# Minibinder designs against 60S ribosomal protein L38

The target is 60S ribosomal protein L38 from Pentapetalae.

Target sequence: MPKQIHEIKDFLLTARRKDARSVKIKRSKDAVKFKVRCSKYLYTLCVFDTEKADKLKQSLPPGLSVQDL

Starting binder sequence: DNAEANSYILDKFLALYKAISEGPEKNRRKIMRIIRQILRRARRAGKRKAIEAARKVRRLVKERRYEEAKRALSKYINGAAFQ

Backbone model:
Amino acid sequence: MPKQIHEIKDFLLTARRKDARSVKIKRSKDAVKFKVRCSKYLYTLCVFDTEKADKLKQSLPPGLSVQDL
Amino acid sequence: DNAEANSYILDKFLALYKAISEGPEKNRRKIMRIIRQILRRARRAGKRKAIEAARKVRRLVKERRYEEAKRALSKYINGAAFQ
Repeated sequence: MPKQIHEIKDFLLTARRKDARSVKIKRSKDAVKFKVRCSKYLYTLCVFDTEKADKLKQSLPPGLSVQDL
Repeated sequence: DNAEANSYILDKFLALYKAISEGPEKNRRKIMRIIRQILRRARRAGKRKAIEAARKVRRLVKERRYEEAKRALSKYINGAAFQ
């Protein structure tokens, strides 16, 4: 069951969990969604500013698989 | 370089938030160690905002004002992710 994250801090902490396997970045006209896959849940953060989304991508941990769709 | 310093400092602030959240009294040595690591790297790299944030968190932790420390950390982390 997907879960929404509402703060950048919580998303960054989630992406650094030991069971975080990958992040998918889905870009649409109005928003960029960052979806971090963990063992039990898919966690989604929605970012409405493209420049902020690009900078957030740079803050992801280096060992995490990232697919920018 | 500047990008490497930013990444290191952000990772340490996140680890600091986690250590306080998990138990600030039992993690006291770890918390102080992380703060020193942040200050050392931030001073070397000239990261004034990171220095100020780390000093504020250190003061709040020493005064056992842990919820205020966590709020200060959240404010910094949320802003730093976009720098």

All structures and binding effects described here are computed predictions, not measurements.

Design 1. The starting binder is the first parent and takes p.Leu10Gln and p.Phe82Tyr. Its Leu10, in helix 1, grazes target Leu12, Arg16 and Ser59, while Phe82, in helix 4, rests against target Ile8 and Lys52. It would seem that the pair leaves predicted affinity lower. No reliable bound pose emerges. Both mutations add polarity, which may suit this partly hydrophobic surface poorly, but their effects cannot be separated.

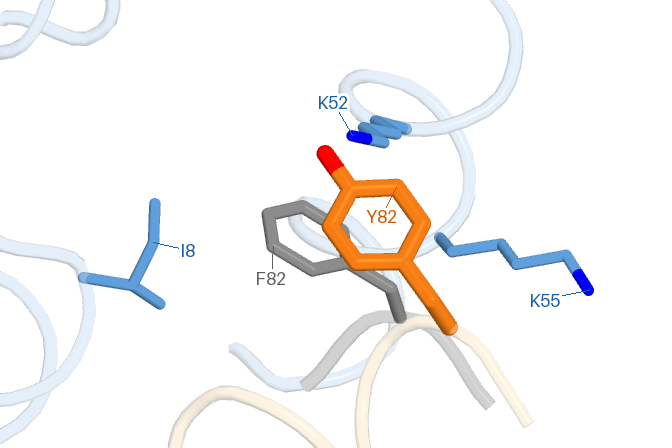
Close-up of p.Phe82Tyr laid onto the parent's pose, with the old side chain gray, the new one orange, and target Ile8, Lys52 and Lys55 blue. Here and below, any dashes link polar atoms that lie close in one sampled model; the discussion ignores those that don't recur across predictions.

Design 2. The mutations are p.Leu14Met and p.Phe82Trp. Binder Leu14, in helix 1, lies against target Leu12, Leu13 and Arg16, and Phe82 meets target Ile8 and Lys52. Against the parent, the pair is predicted to make a poorer binder. The complex cannot be modelled with confidence. Tryptophan may be too bulky for its site, or flexible methionine may fit the target's leucines less well.

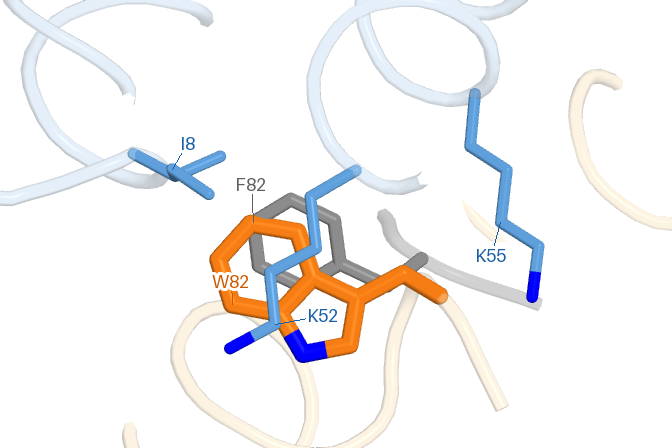
Close-up of p.Phe82Trp with target Ile8, Lys52 and Lys55.

Design 3. Consider p.Leu10Thr with p.Phe82Gln, replacing the leucine that skims target Leu12, Arg16 and Ser59 and the ring that covers target Ile8 and Lys52. Relative to the parent, predicted affinity is lowered. The binder's placement is uncertain. As in design 1, both positions become more polar, so lost hydrophobic contact is a plausible cause.

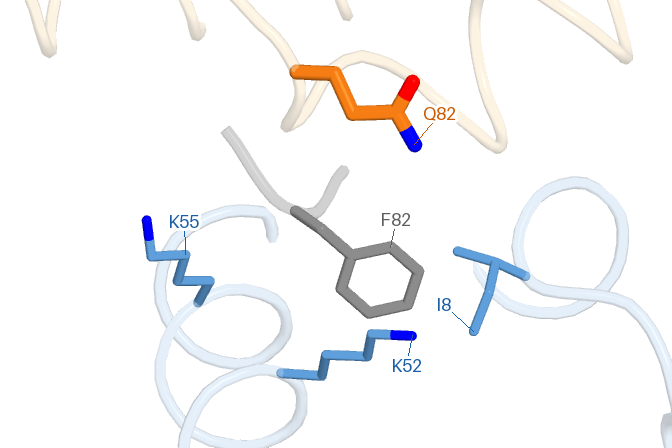
The mutation p.Phe82Gln laid onto the parent's pose, beside target Ile8, Lys52 and Lys55.

Design 4. This design combines p.Tyr17Phe and p.Ile77Pro. Binder Tyr17, in helix 1, contacts target Lys9 and Leu13, and Ile77 reaches the same lysine from helix 4. The mutations appear to leave computed affinity lower. There is no dependable pose to inspect. Proline lacks the backbone amide hydrogen that a helix uses and may distort helix 4, although losing the tyrosine hydroxyl could also matter.

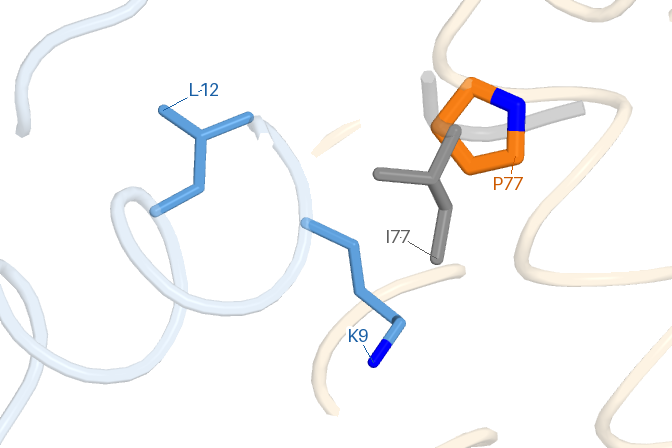
The mutation p.Ile77Pro laid onto the parent's pose, beside target Lys9 and Leu12.

Design 5. The only mutation is p.Leu10Asn, at a residue in marginal contact with target Leu12, Arg16 and Ser59. Against the parent, it is predicted to give a weaker binder. No convincing complex results. Leu10 therefore seems to matter despite its light contacts, perhaps because leucine is both more hydrophobic and more at home in a helix than asparagine.

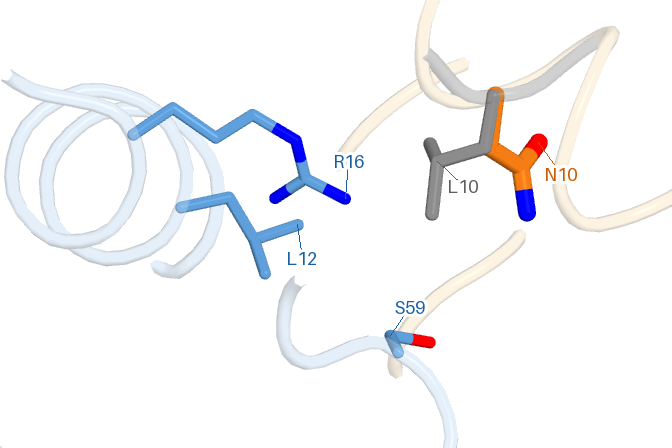
The mutation p.Leu10Asn laid onto the parent's pose, beside target Leu12, Arg16 and Ser59.

Design 6. Consider p.Ala81Gly with p.Gln83Leu. Binder Ala81, in helix 4, brushes target Ile8, Leu12, Lys55, Leu56 and Ser59, and the terminal Gln83 just reaches target Lys55. Relative to the parent, predicted affinity is about the same, and the parent stays. Gly81 holds no stable contact, while Leu83 leans on target Lys55. Binder Asn78 gains a hydrogen bond to target Glu7, but Phe82 leaves target Ile8 and Lys52, so gains and losses may cancel.

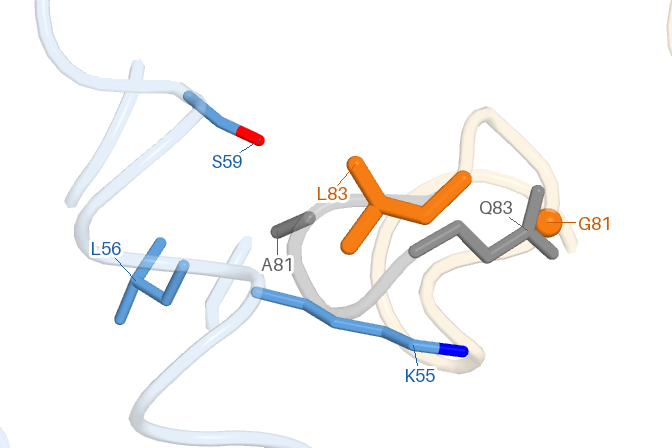
Close-up of p.Ala81Gly and p.Gln83Leu with target Lys55, Leu56 and Ser59, the parent laid onto the new pose.

Design 7. The mutation p.Asn78Glu replaces a helix 4 residue that hydrogen-bonds to the backbone of target Lys9. It would seem to leave predicted affinity higher, and this design becomes the parent. Glu78 gives up that bond and lies against target Ile8. The backbone of binder Ala81 now hydrogen-bonds to target Ser59, and Phe82 also reaches target Leu56. The benefit may come from better seating of the end of helix 4.

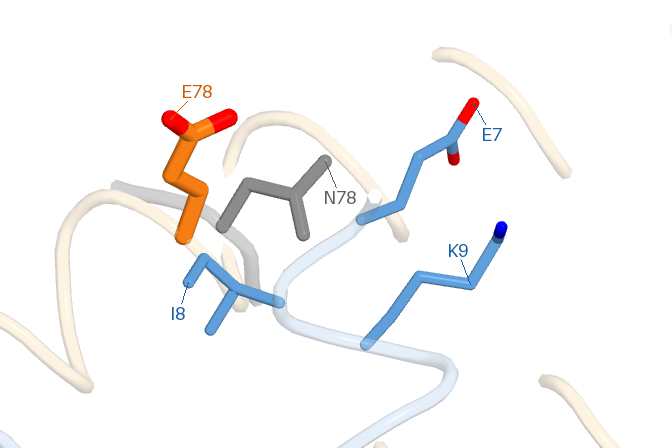
Close-up of p.Asn78Glu with target Glu7, Ile8 and Lys9.

Design 8. The mutation p.Glu78Phe changes the glutamate now resting on target Ile8. Against the parent, it is predicted to make a much poorer binder. No trustworthy pose is found. Although the target's isoleucine is hydrophobic, a rigid ring may be too large here, or ill suited to the charged target residues Glu7 and Lys9 on either side.

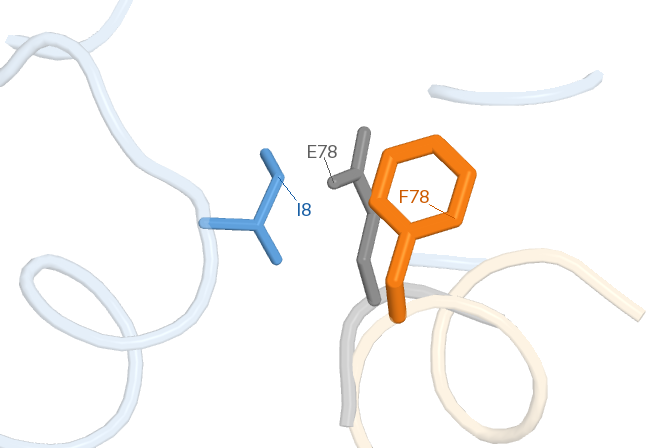
Close-up of p.Glu78Phe with target Ile8.

Design 9. Consider p.Ala5Ser with p.Leu10Phe, both in helix 1. Ala5 has no lasting contact with the target, and Leu10 in this parent only grazes target Arg16 and Ser59. Relative to the parent, predicted affinity is sharply lowered. The bound arrangement is unresolved. Crowding by the ring at position 10 is one possibility, though serine could also weaken the helix.

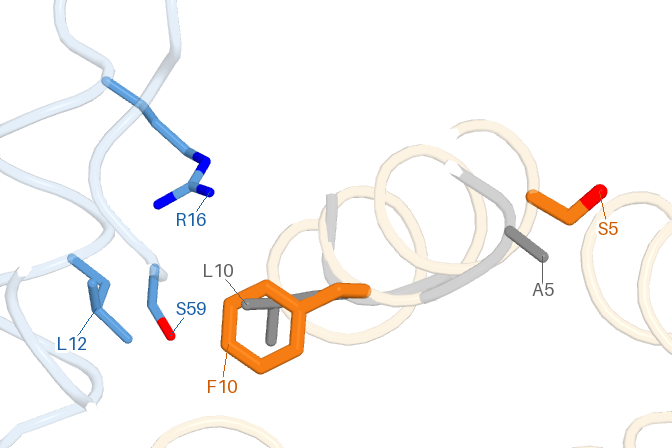
Close-up of p.Leu10Phe and p.Ala5Ser with target Leu12, Arg16 and Ser59.

Design 10. Here p.Glu78Asn restores the starting residue and comes with p.Phe82Ile. In the parent, Glu78 touches target Ile8, and Phe82 touches target Ile8, Lys52 and Leu56. The pair appears to leave computed affinity far higher, and both mutations carry forward. Asn78 hydrogen-bonds to target Glu7 and the Lys9 backbone, while Ile82 sits against target Ile8 and Lys52. Binder Tyr17 gains a hydrogen bond to target Lys9, as Ser74 loses its packing there. This new parent differs from the starting binder only by p.Phe82Ile, so the gain over the start belongs to isoleucine, whose smaller, branched side chain may let helix 4 settle better.

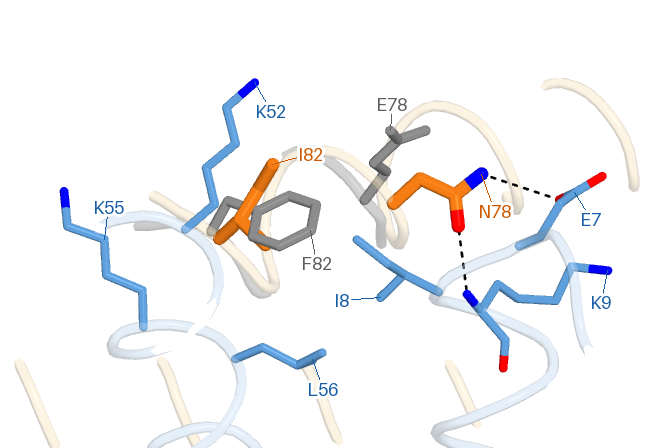
Close-up of p.Phe82Ile and p.Glu78Asn with target Glu7, Ile8, Lys9, Lys52, Lys55 and Leu56.

Design 11. The mutations p.Lys75Glu and p.Ala80Phe alter helix 4 residues that have no consistent contact with the target. Against the parent, they are predicted to give a far weaker binder. Neither new residue engages the target. Binder Leu10 now meets target Leu12, but the Ala81 backbone loses its hydrogen bond to target Ser59, which suggests an indirect effect on how the helices sit.

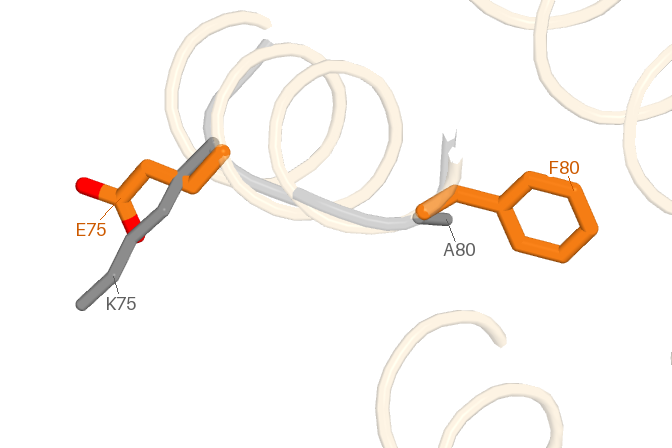
Close-up of p.Ala80Phe and p.Lys75Glu, with no target residue near enough to draw.

Design 12. Consider p.Ala80Phe alone, at a position off the contact surface. Relative to the parent, predicted affinity is greatly lowered, so this mutation is harmful even without p.Lys75Glu. Phe80 stays clear of the target, while binder Leu10 and Ser74 gain packing on target Leu12 and Lys9, respectively. These contacts do not explain the loss. The large ring may disturb the binder's own fold.

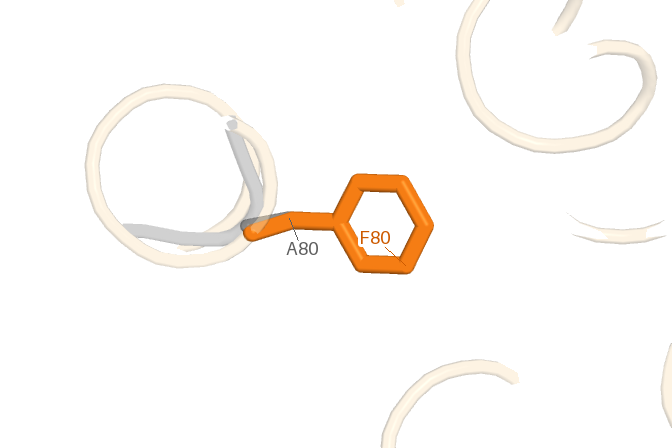
Close-up of p.Ala80Phe, with no target residue near enough to draw.

Design 13. This design pairs p.Ala15Gln with p.Ile77Met. Binder Ala15, in helix 1, makes no regular target contact, and Ile77 lies along target Lys9. It would seem that the pair leaves predicted affinity much lower. Gln15 remains off the target and Met77 still meets Lys9, so the contacts offer no explanation, and neither mutation can be singled out.

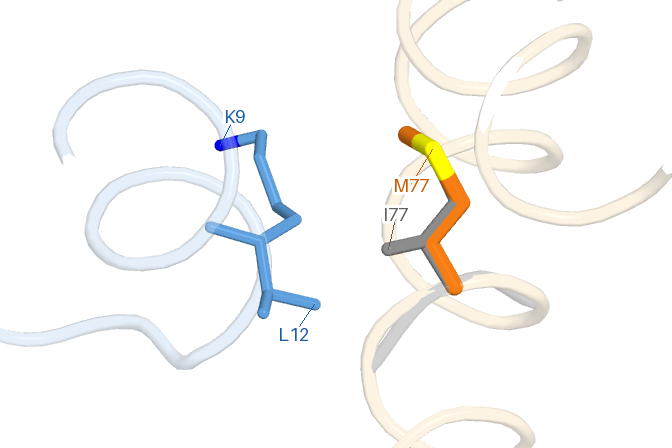
Close-up of p.Ile77Met with target Lys9 and Leu12.

Design 14. The mutation p.Asp11Met replaces the helix 1 aspartate that forms a salt bridge with target Arg16. Against the parent, it is predicted to make a poorer binder. Met11 still lies against the arginine but has no charge to pair with it. Nonpolar contact appears to be an inadequate substitute for the salt bridge.

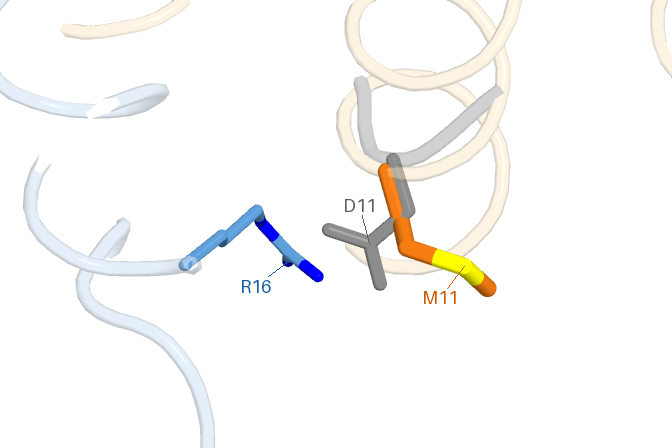
Close-up of p.Asp11Met with target Arg16.

Design 15. Consider p.Leu10Ile with p.Ala81Val. Binder Leu10 lightly contacts target Leu12 and Ser59, and Ala81 hydrogen-bonds through its backbone to the same serine. Relative to the parent, predicted affinity falls steeply. The binder cannot be placed reliably. Both new side chains branch next to the backbone, which helices tolerate less well, and valine may not fit where alanine approaches the target.

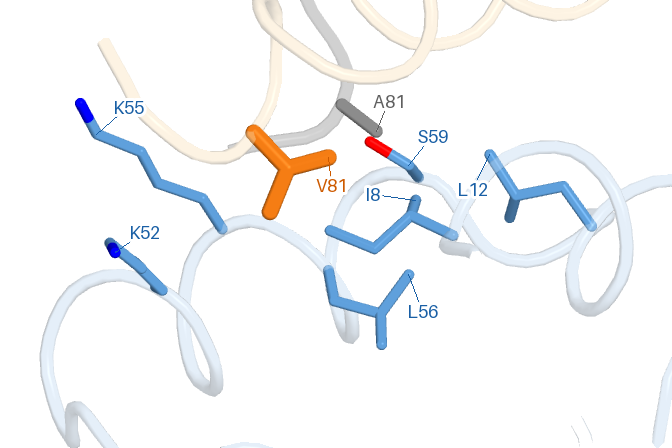
Close-up of p.Ala81Val with target Ile8, Leu12, Lys52, Lys55, Leu56 and Ser59.

Design 16. The mutation p.Ile82Asp replaces the side chain resting on target Ile8 and Lys52. It appears to leave computed affinity far lower. No credible pose is obtained. Nearby target lysines might seem to invite an acid, but the site probably needs nonpolar contact with Ile8 and the hydrocarbon stem of Lys52, which aspartate cannot readily supply.

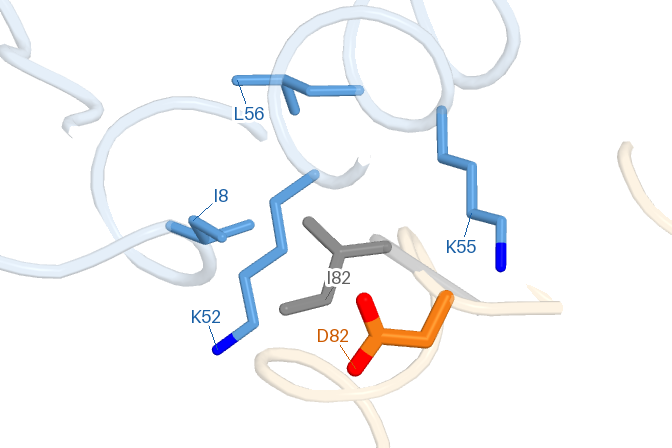
Close-up of p.Ile82Asp with target Ile8, Lys52, Lys55 and Leu56.

Design 17. The mutations are p.Ser74Tyr and p.Ile82Tyr, both in helix 4. Ser74 skims target Glu7 and Lys9, and Ile82 contacts target Ile8 and Lys52. Against the parent, the pair is predicted to make a much poorer binder. The binding mode is uncertain. The result fits a preference for isoleucine over rings at position 82, though added bulk at position 74 may contribute.

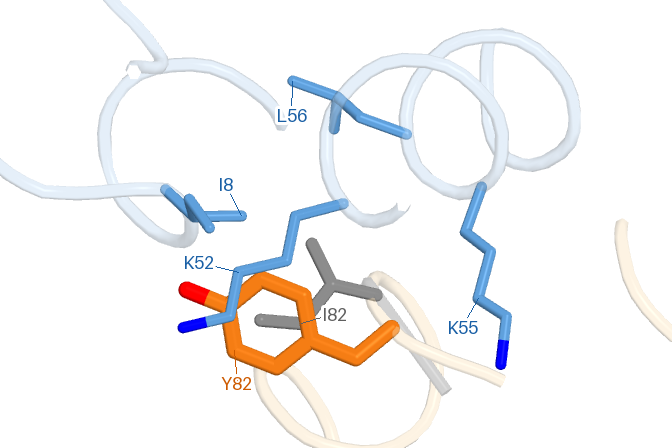
Close-up of p.Ile82Tyr with target Ile8, Lys52, Lys55 and Leu56.

Design 18. Consider p.Lys18Glu in helix 1 with p.Gly79Asn in helix 4, where neither old residue keeps contact with the target. Relative to the parent, predicted affinity is greatly raised, and both mutations are kept. Glu18 lies against target Leu13 and forms a salt bridge with target Arg16, while Asn79 stays off the interface. Reversing the charge near the arginine is the likelier cause, but replacing glycine may also steady helix 4, and neither mutation is tested alone.

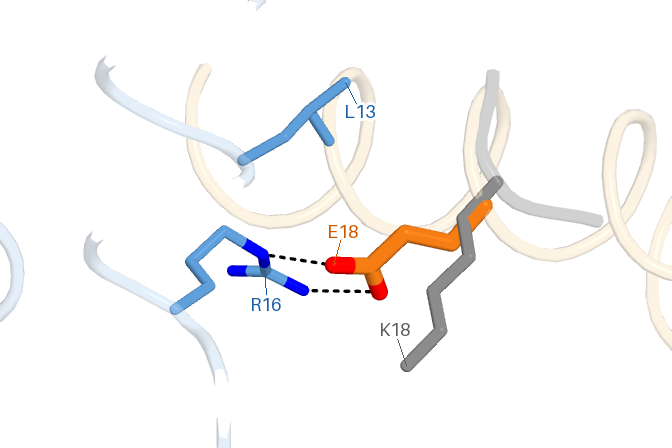
Close-up of p.Lys18Glu with target Leu13 and Arg16.

Design 18 is the best overall and is predicted to bind far better than the starting binder. It carries p.Lys18Glu, p.Gly79Asn and p.Phe82Ile.

Final binder sequence: DNAEANSYILDKFLALYEAISEGPEKNRRKIMRIIRQILRRARRAGKRKAIEAARKVRRLVKERRYEEAKRALSKYINNAAIQ

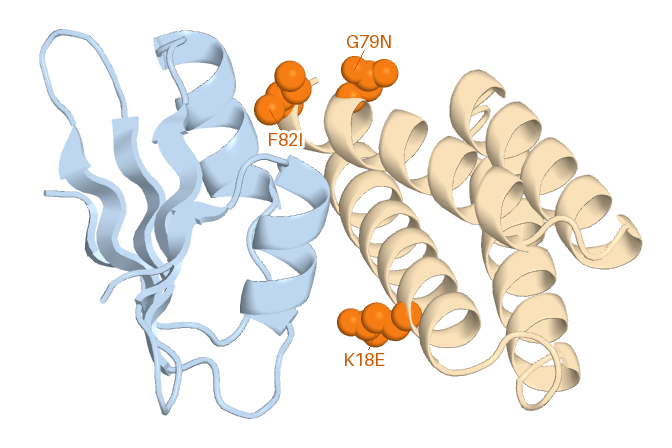
The whole final complex, with the target pale blue, the binder pale orange, and the side chains that differ from the start as orange spheres.

The predictions favor a binder whose helix 1 combines nonpolar packing with acidic side chains. Binder Leu14 covers target Leu12, Leu13 and Arg16, while Asp11 and Glu18 pair with that arginine. Binder Tyr17 lies against target Lys9 and Leu13 and hydrogen-bonds to the lysine. Position 10, beside target Ser59, is best left as leucine, although only asparagine is tested there without a second mutation.

On helix 4, the predictions favor polar Ser74 and Asn78 for hydrogen bonds to target Lys9, with Asn78 also reaching target Glu7 and Ile77 packing along the lysine. Glutamate is favored over asparagine at position 78 when Phe82 is present, but is untested with Ile82. A small residue appears to suit position 81, where the alanine backbone bonds to target Ser59. Position 82 does best with a compact hydrophobic isoleucine against target Ile8 and Lys52.

The changes to avoid, on these predictions, are removing the charge at position 11, putting asparagine at position 10 or aspartate at position 82, and placing phenylalanine at position 78 or 80, even though the last makes no stable target contact. Proline in helix 4 and tyrosine or tryptophan at position 82 also look unfavorable, on the weaker evidence of paired mutations.